# Shaping a nanobody against a HicA family toxin

Our target is a HicA family toxin from a type II toxin-antitoxin system of a Chloroflexota bacterium. The site we are looking at combines helical surface, neighbouring loops and a little strand.

The target sequence: MTLRSRYQRTLERIFARPTASDIRWAEVISLMRALDVEISEGSGSRVRFRRDTISAIVHRRHPRPVLSQPAVRTVANFFNDIGVSP

Our starting nanobody, 120 residues long: QVKLQQSGGGLVQPGGSLRLSCAASESMLLVIVAGWYRQAPGNQRELVATITGNGRTTYADSVKGRFTISRDNAKNTVYLQMNNLEPGDTAVYYCNLKKLVDPEGLVDYWGQGTQVTVSS

Folding the sequences together gives this model.
Amino acid sequence: MTLRSRYQRTLERIFARPTASDIRWAEVISLMRALDVEISEGSGSRVRFRRDTISAIVHRRHPRPVLSQPAVRTVANFFNDIGVSP
Amino acid sequence: QVKLQQSGGGLVQPGGSLRLSCAASESMLLVIVAGWYRQAPGNQRELVATITGNGRTTYADSVKGRFTISRDNAKNTVYLQMNNLEPGDTAVYYCNLKKLVDPEGLVDYWGQGTQVTVSS
Repeated sequence: MTLRSRYQRTLERIFARPTASDIRWAEVISLMRALDVEISEGSGSRVRFRRDTISAIVHRRHPRPVLSQPAVRTVANFFNDIGVSP
Repeated sequence: QVKLQQSGGGLVQPGGSLRLSCAASESMLLVIVAGWYRQAPGNQRELVATITGNGRTTYADSVKGRFTISRDNAKNTVYLQMNNLEPGDTAVYYCNLKKLVDPEGLVDYWGQGTQVTVSS
């Protein structure tokens, strides 16, 4: 009751306004896996998230450990499309 | 551990209506999908309806236009409104919640089942 789960905290930060700039790729990947989202890497910097018939592609820029703000917005839209919200 | 308590079933004549309820013992927070399933004797359990955390719904073809799923997060309850019932709707109805749980991930919780019987 006093502490929210790490998944809830990550999800809330993904939907936060203004768009967060400090969300780590590891946090997003952990949340995606917990939600049974398929994660695949394409050529270059592309990472694809897919659940059922819905997918999204974001760019992962190494060695940066955090998502760009456009990537955060893309992930938020993906969650909306699959019906997941904070 | 989430417990689900179902209510609202029973015997009804063809063309009648029933409203099924499924009350969760804990918060509906991080319940990403709730659903209703049914199983008639000798058949496999089949999906009837789902509702996501943000209200997106799906329905089996056999119930579209007659059944409506809804959720009331403040009351930790999922509903199935069943209208214009037919004998083919006779089954045990089960509610299901898919909840994201730390550290397990997505965990399914099932209600005990509610008998719905449609007969003259």

We number sequentially along each chain, without an antibody numbering scheme. Every structure and outcome here comes from computation, not experiment.

At the outset, the nanobody's CDR1 loop touches the target's Gln8, Leu35 and Val84. CDR2 hydrogen-bonds to the target's backbone at Asn80, Asp81 and Gly83, while CDR3 covers its Arg6, Tyr7, Ala34 and Leu35. Each step mutates the template, meaning the highest-ranking design so far, and is compared with it.

## Leu29Gln and Asp102Tyr

We change leucine 29 to glutamine and aspartate 102 to tyrosine, and the design ranks higher, becoming our template. In CDR1, Gln29 rests against the target's Gln8, as leucine did. In CDR3, Tyr102 trades a salt bridge with the target's Arg6 for a hydrogen bond, still lying against Arg6 and Tyr7. The binder's Pro103 also gains a backbone hydrogen bond to Tyr7. A broad ring may suit this surface, though either mutation could be responsible.

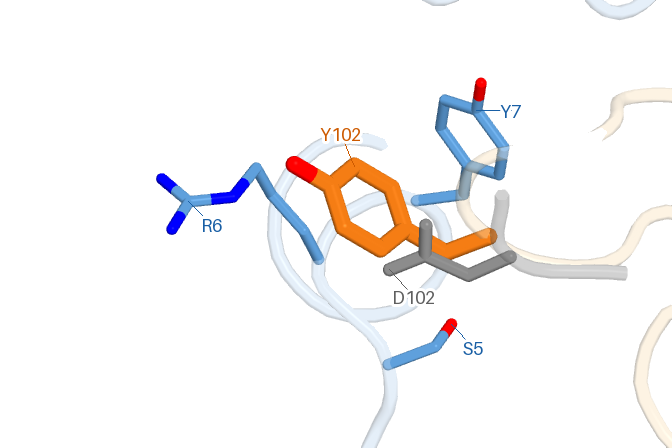
Aspartate 102 to tyrosine, with the old side chain gray, the new one orange, and the target's Ser5, Arg6 and Tyr7 blue. Only one of the repeated predictions is pictured each time, with dashes for its possible hydrogen bonds; the text follows the consensus of the predictions, so the two can differ.

## Pro103Leu and Leu106Pro

With proline 103 to leucine and leucine 106 to proline, both in CDR3, the design ranks far lower. No reliable binding arrangement emerges. In the template, Pro103 bonds to the target's Tyr7, while Leu106 touches its Leu35 and shares a backbone hydrogen bond with its Ala34. Proline restricts the backbone and lacks an amide hydrogen, so relocating it plausibly disrupts the loop.

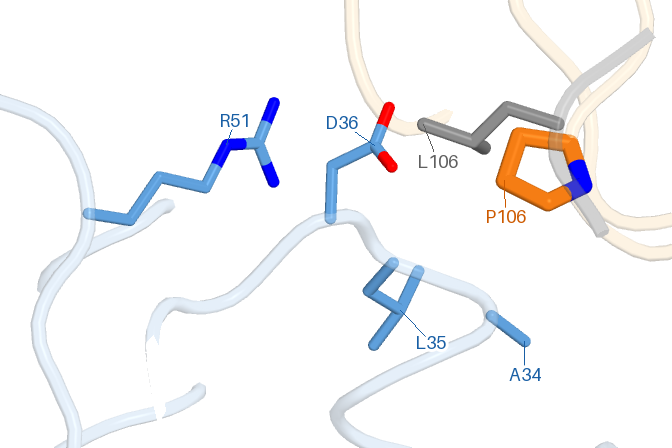
Leucine 106 to proline, beside the target's Ala34, Leu35 and Asp36.

## Leu30Trp and Leu100Phe

Next come leucine 30 to tryptophan and leucine 100 to phenylalanine, which rank much lower. The binder's Leu30 had leaned on the target's Gln8, and its Leu100 had nestled among Tyr7, Ala34 and Leu35. The rings may be too bulky, but the modelled complex is too uncertain to show it.

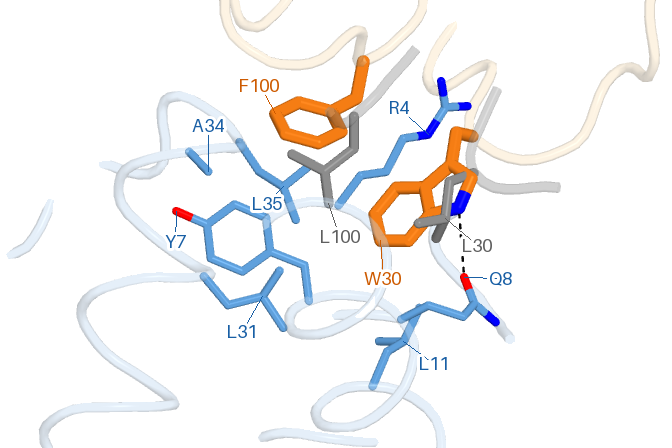
Leucine 30 to tryptophan and leucine 100 to phenylalanine, near the target's Tyr7, Gln8 and Leu35.

## Leu100Met and Val101Tyr

Changing leucine 100 to methionine and valine 101 to tyrosine sends the design far down the ranking, with no dependable placement. Methionine is hydrophobic and flexible, so size alone is a weak explanation. The template's fit may depend on leucine's branched shape, or tyrosine may intrude where Val101 only grazed the target's Tyr7.

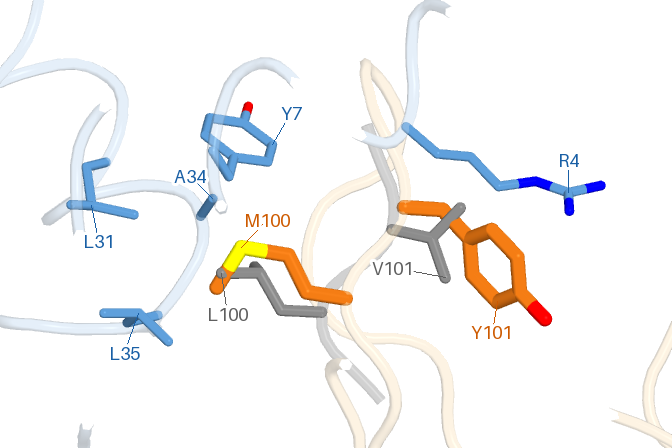
Leucine 100 to methionine and valine 101 to tyrosine, near the target's Tyr7, Ala34 and Leu35.

## Gln29Ser and Tyr102Asp

Glutamine 29 to serine, together with tyrosine 102 to aspartate, ranks lower. The short Ser29 hardly reaches the target's Gln8. Asp102 restores the salt bridge with its Arg6, yet the binder's Pro103 and Leu106 lose their backbone bonds to Tyr7 and Ala34. Pairing charges evidently does not make up for these losses.

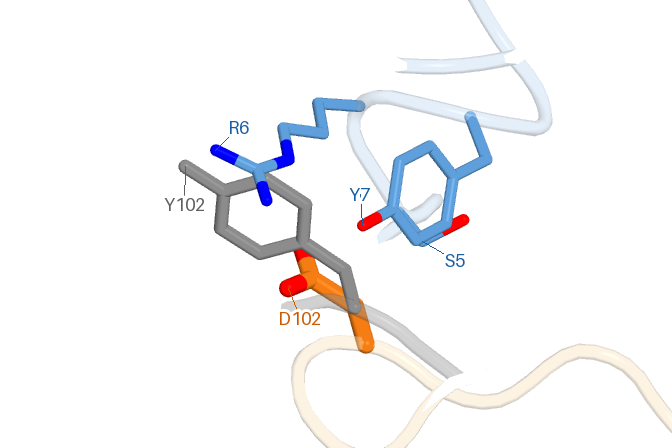
Tyrosine 102 to aspartate, beside the target's Ser5, Arg6 and Tyr7.

## Met28Leu, Val33Leu and Lys98Arg

Now we take methionine 28 to leucine, valine 33 to leucine and lysine 98 to arginine. The result ranks higher, and we carry all three forward. None of these CDR1 and CDR3 positions touches the target consistently, before or after, so contacts do not explain the gain. An effect on loop shape is possible.

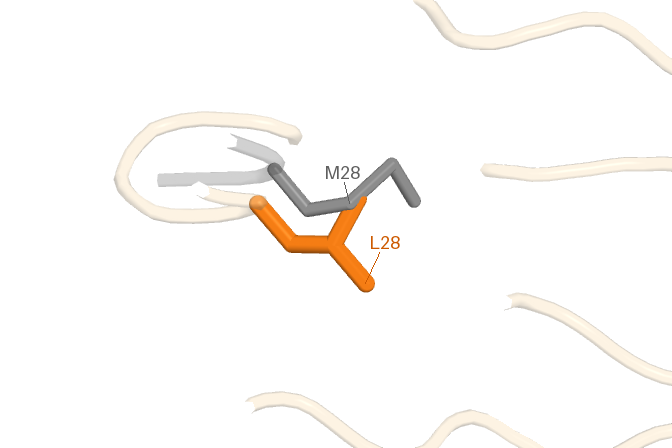
Methionine 28 to leucine, with no target residue near enough to draw.

## Thr52Ile and Arg56Lys

In CDR2, threonine 52 to isoleucine and arginine 56 to lysine rank higher and give us a new template. Ile52 keeps threonine's contact with the target's Gly83, offering a more hydrophobic surface. Lys56 gives up arginine's hydrogen bonds to the target's Asn80 and Asp81 backbone.

The binder's Asn54 now bonds to that Asp81 backbone, while losing its backbone bond with Gly83. The binder's Gln29 reaches the target's Pro86, and its Arg98 comes near the like-charged Arg51. The interface seems to resettle favorably overall, though we cannot credit either mutation alone.

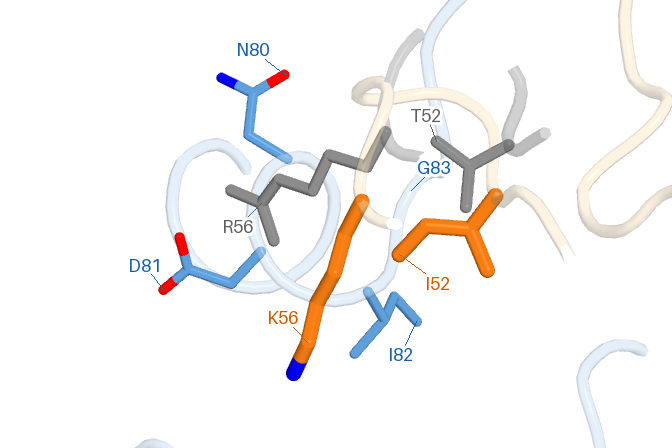
Arginine 56 to lysine and threonine 52 to isoleucine, beside the target's Asn80, Asp81 and Gly83.

## Leu30Gly, Gly53Ser and Leu100Trp

This step combines leucine 30 to glycine, glycine 53 to serine and leucine 100 to tryptophan, and it ranks far lower. The nanobody finds no convincing position. Gly30 has no side chain to offer the target's Gln8, Ser53 adds one where the binder's backbone bonds to Gly83, and Trp100 brings bulk near Leu35. Any of these could hurt.

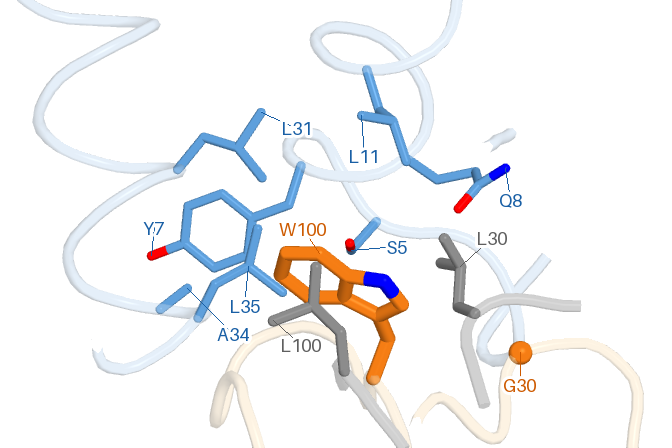
Leucine 100 to tryptophan and leucine 30 to glycine, near the target's Tyr7, Gln8 and Leu35.

## Ile32Leu and Thr58Lys

The design ranks lower when we change isoleucine 32 to leucine and threonine 58 to lysine. In CDR1, Leu32 touches the target's Leu35 and Val84 just as isoleucine did, and CDR2 position 58 makes no lasting contact either way. The contacts leave the drop unexplained, although isoleucine's branching may fit this hydrophobic patch better.

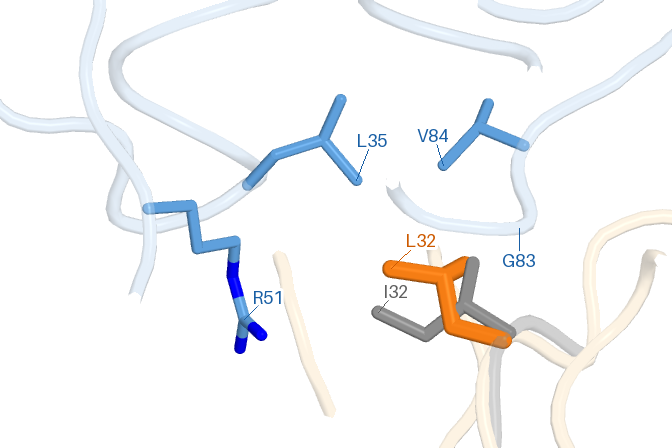
Isoleucine 32 to leucine, beside the target's Leu35 and Val84.

## Tyr102Ile and Gly105Arg

For tyrosine 102 to isoleucine with glycine 105 to arginine, the rank falls steeply and the predicted placement is unreliable. The template's Tyr102 spans the target's Ser5, Arg6 and Tyr7, and isoleucine's side chain cannot reproduce its hydrogen bond to Arg6. Arginine may also crowd the spot where the binder's Gly105 brushed Tyr7 and Ala34.

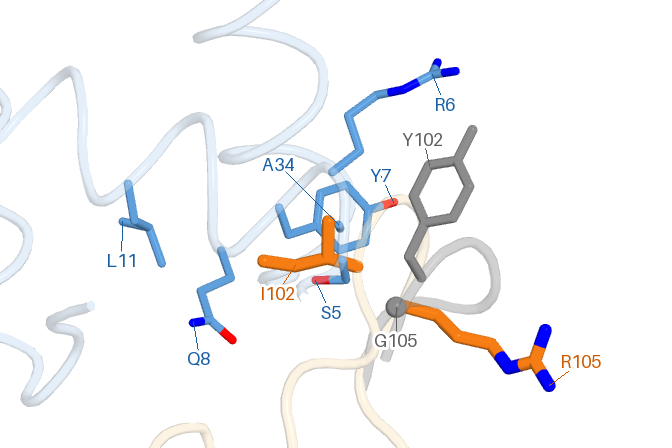
Tyrosine 102 to isoleucine and glycine 105 to arginine, overlaid on the template's pose near the target's Arg6, Tyr7 and Ala34.

## Leu30Thr and Asn54His

Leucine 30 to threonine and asparagine 54 to histidine also rank much lower, without a trustworthy complex. Threonine offers less hydrophobic surface to the target's Gln8. Histidine can hydrogen-bond, but its ring may not reproduce the bonds from Asn54's compact amide to the target's Asn80 and Asp81 backbone.

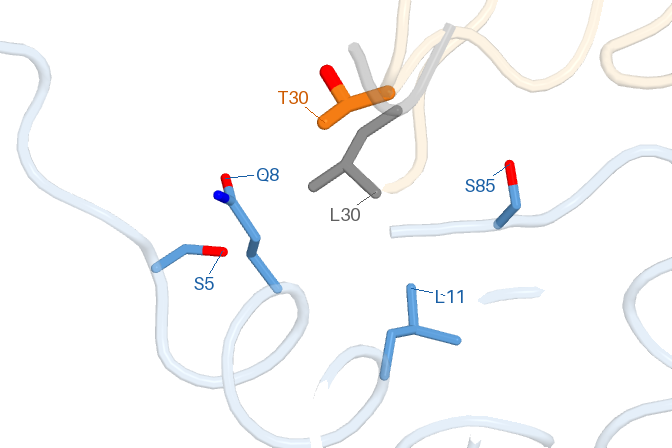
Leucine 30 to threonine, overlaid on the template's pose near the target's Gln8 and Leu11.

## Ile32Leu and Ile52Leu

Here we change isoleucine 32 to leucine and isoleucine 52 to leucine, and the design ranks far lower. Both keep their target partners: Leu35 and Val84 for position 32, Gly83 for position 52. However, the binder's Asn54 loses its bond to the target's Asp81 backbone. Moving a branch by one carbon may be enough to shift CDR2.

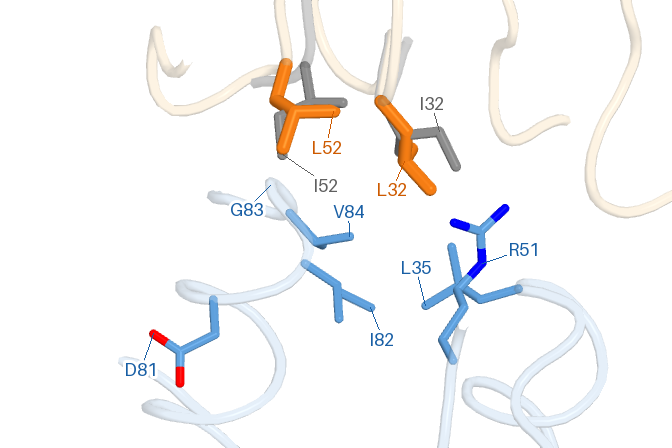
Isoleucines 32 and 52 to leucine, near the target's Leu35, Gly83 and Val84.

## Leu100Tyr and Tyr102Pro

Leucine 100 to tyrosine plus tyrosine 102 to proline lands far lower in the ranking. With no credible complex, we can only infer why. Tyr100 brings a large, partly polar ring toward the target's Ala34 and Leu35, while Pro102 removes the ring that lay along its Arg6 and constrains CDR3.

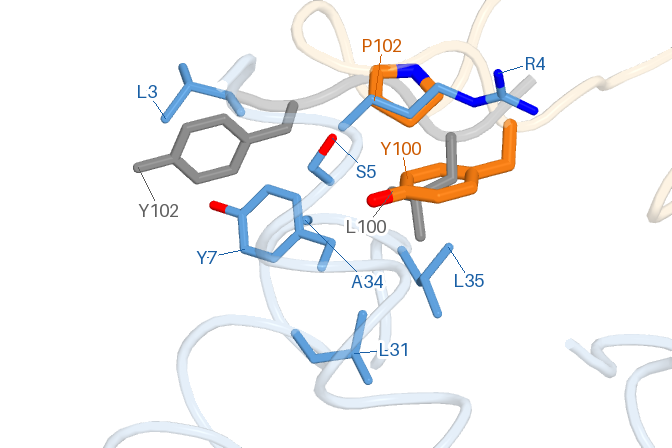
Leucine 100 to tyrosine and tyrosine 102 to proline, near the target's Ser5, Tyr7 and Leu35.

## Gln29Leu and Ile52Leu

Pairing glutamine 29 to leucine with isoleucine 52 to leucine ranks much lower. Leu29 still touches the target's Gln8, but loses the hydrogen bond Gln29 now makes there, along with the Pro86 contact. Leu52 stays against the target's Gly83. The binder's Asn54 regains its backbone bond with Gly83 and loses the one to Asp81. Both Leu52 variants lose that Asp81 bond, suggesting that this residue helps position Asn54.

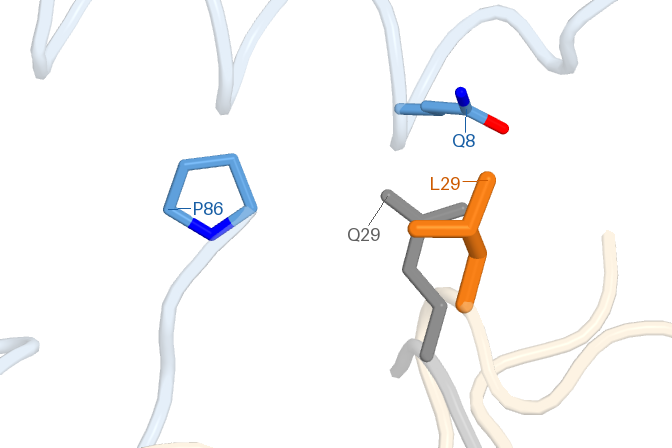
Glutamine 29 to leucine, beside the target's Gln8 and Pro86.

## Leu100Phe and Tyr102Trp

After leucine 100 to phenylalanine and tyrosine 102 to tryptophan, the design ranks far lower and its placement is doubtful. Both mutations add bulk where CDR3 meets the target's Tyr7. Phenylalanine 100 has accompanied a steep fall before, so we cannot say whether Trp102 alone would be tolerated.

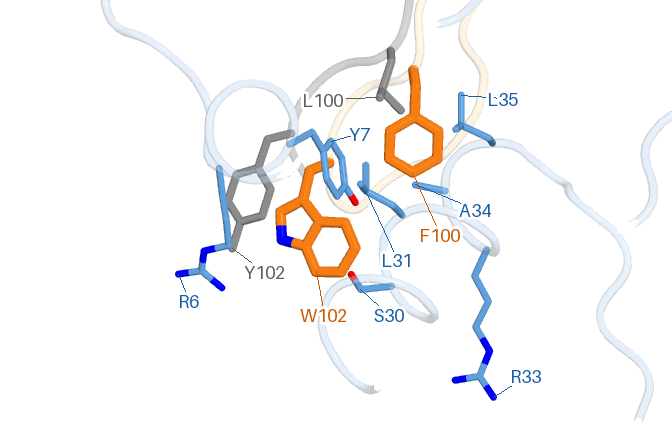
Leucine 100 to phenylalanine and tyrosine 102 to tryptophan, overlaid on the template's pose near the target's Arg6, Tyr7 and Leu35.

## Ile32Leu, Tyr102Ile and Gly105Gln

Isoleucine 32 to leucine, tyrosine 102 to isoleucine and glycine 105 to glutamine together rank far lower. No reliable arrangement is found. The binder again gives up tyrosine's bond to the target's Arg6 and reshapes the side chain facing Leu35 and Val84. Gln105 is neutral, so if position 105 contributes to both this fall and the one with arginine, losing glycine is a likelier cause than charge.

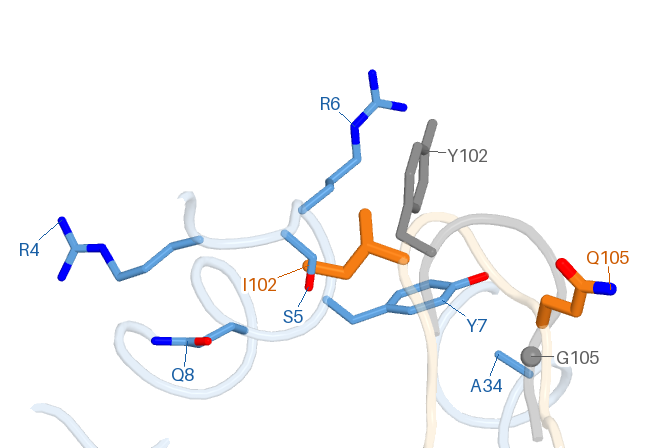
Tyrosine 102 to isoleucine and glycine 105 to glutamine, overlaid on the template's pose near the target's Arg6, Tyr7 and Ala34.

## What this target asks of a binder

Our best design is the template from step seven, carrying Leu28, Gln29, Leu33, Ile52, Lys56, Arg98 and Tyr102. It ranks far higher than the start, and its interface is confidently predicted.

Its sequence: QVKLQQSGGGLVQPGGSLRLSCAASESLQLVILAGWYRQAPGNQRELVATIIGNGKTTYADSVKGRFTISRDNAKNTVYLQMNNLEPGDTAVYYCNLRKLVYPEGLVDYWGQGTQVTVSS

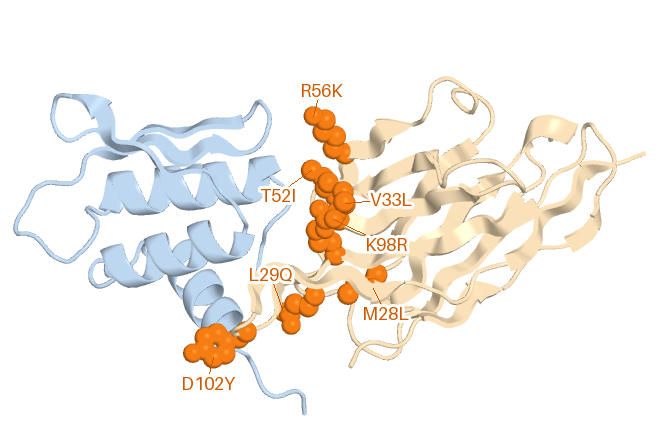
The final complex, with the target pale blue, the binder pale orange and side chains that differ from the start as orange spheres.

The predictions favor aliphatic side chains on the target's hydrophobic patch: the binder's Leu100 against Tyr7, Ala34 and Leu35, its Ile32 against Leu35 and Val84, and its Leu106 against Leu35. Along the target's Ser5 to Gln8, they favor side chains that both cover surface and hydrogen-bond, with Tyr102 at Arg6 and Gln29 at Gln8, supported by Leu30.

The target's backbone also carries the interface. The binder's Gly53 bonds to Gly83, with Ile52 alongside, and its compact, polar Asn54 bonds to Asn80 and Asp81. In CDR3, Pro103 and Leu106 bond to the target's Tyr7 and Ala34.

The predictions argue against rings or methionine at binder position 100, leucine at 32 or 52, and replacing Leu30, Tyr102 or Gly105. They also discourage moving CDR3's proline. Because mutations always came in groups, these cautions are inferences, strongest where a position fared poorly with several different partners.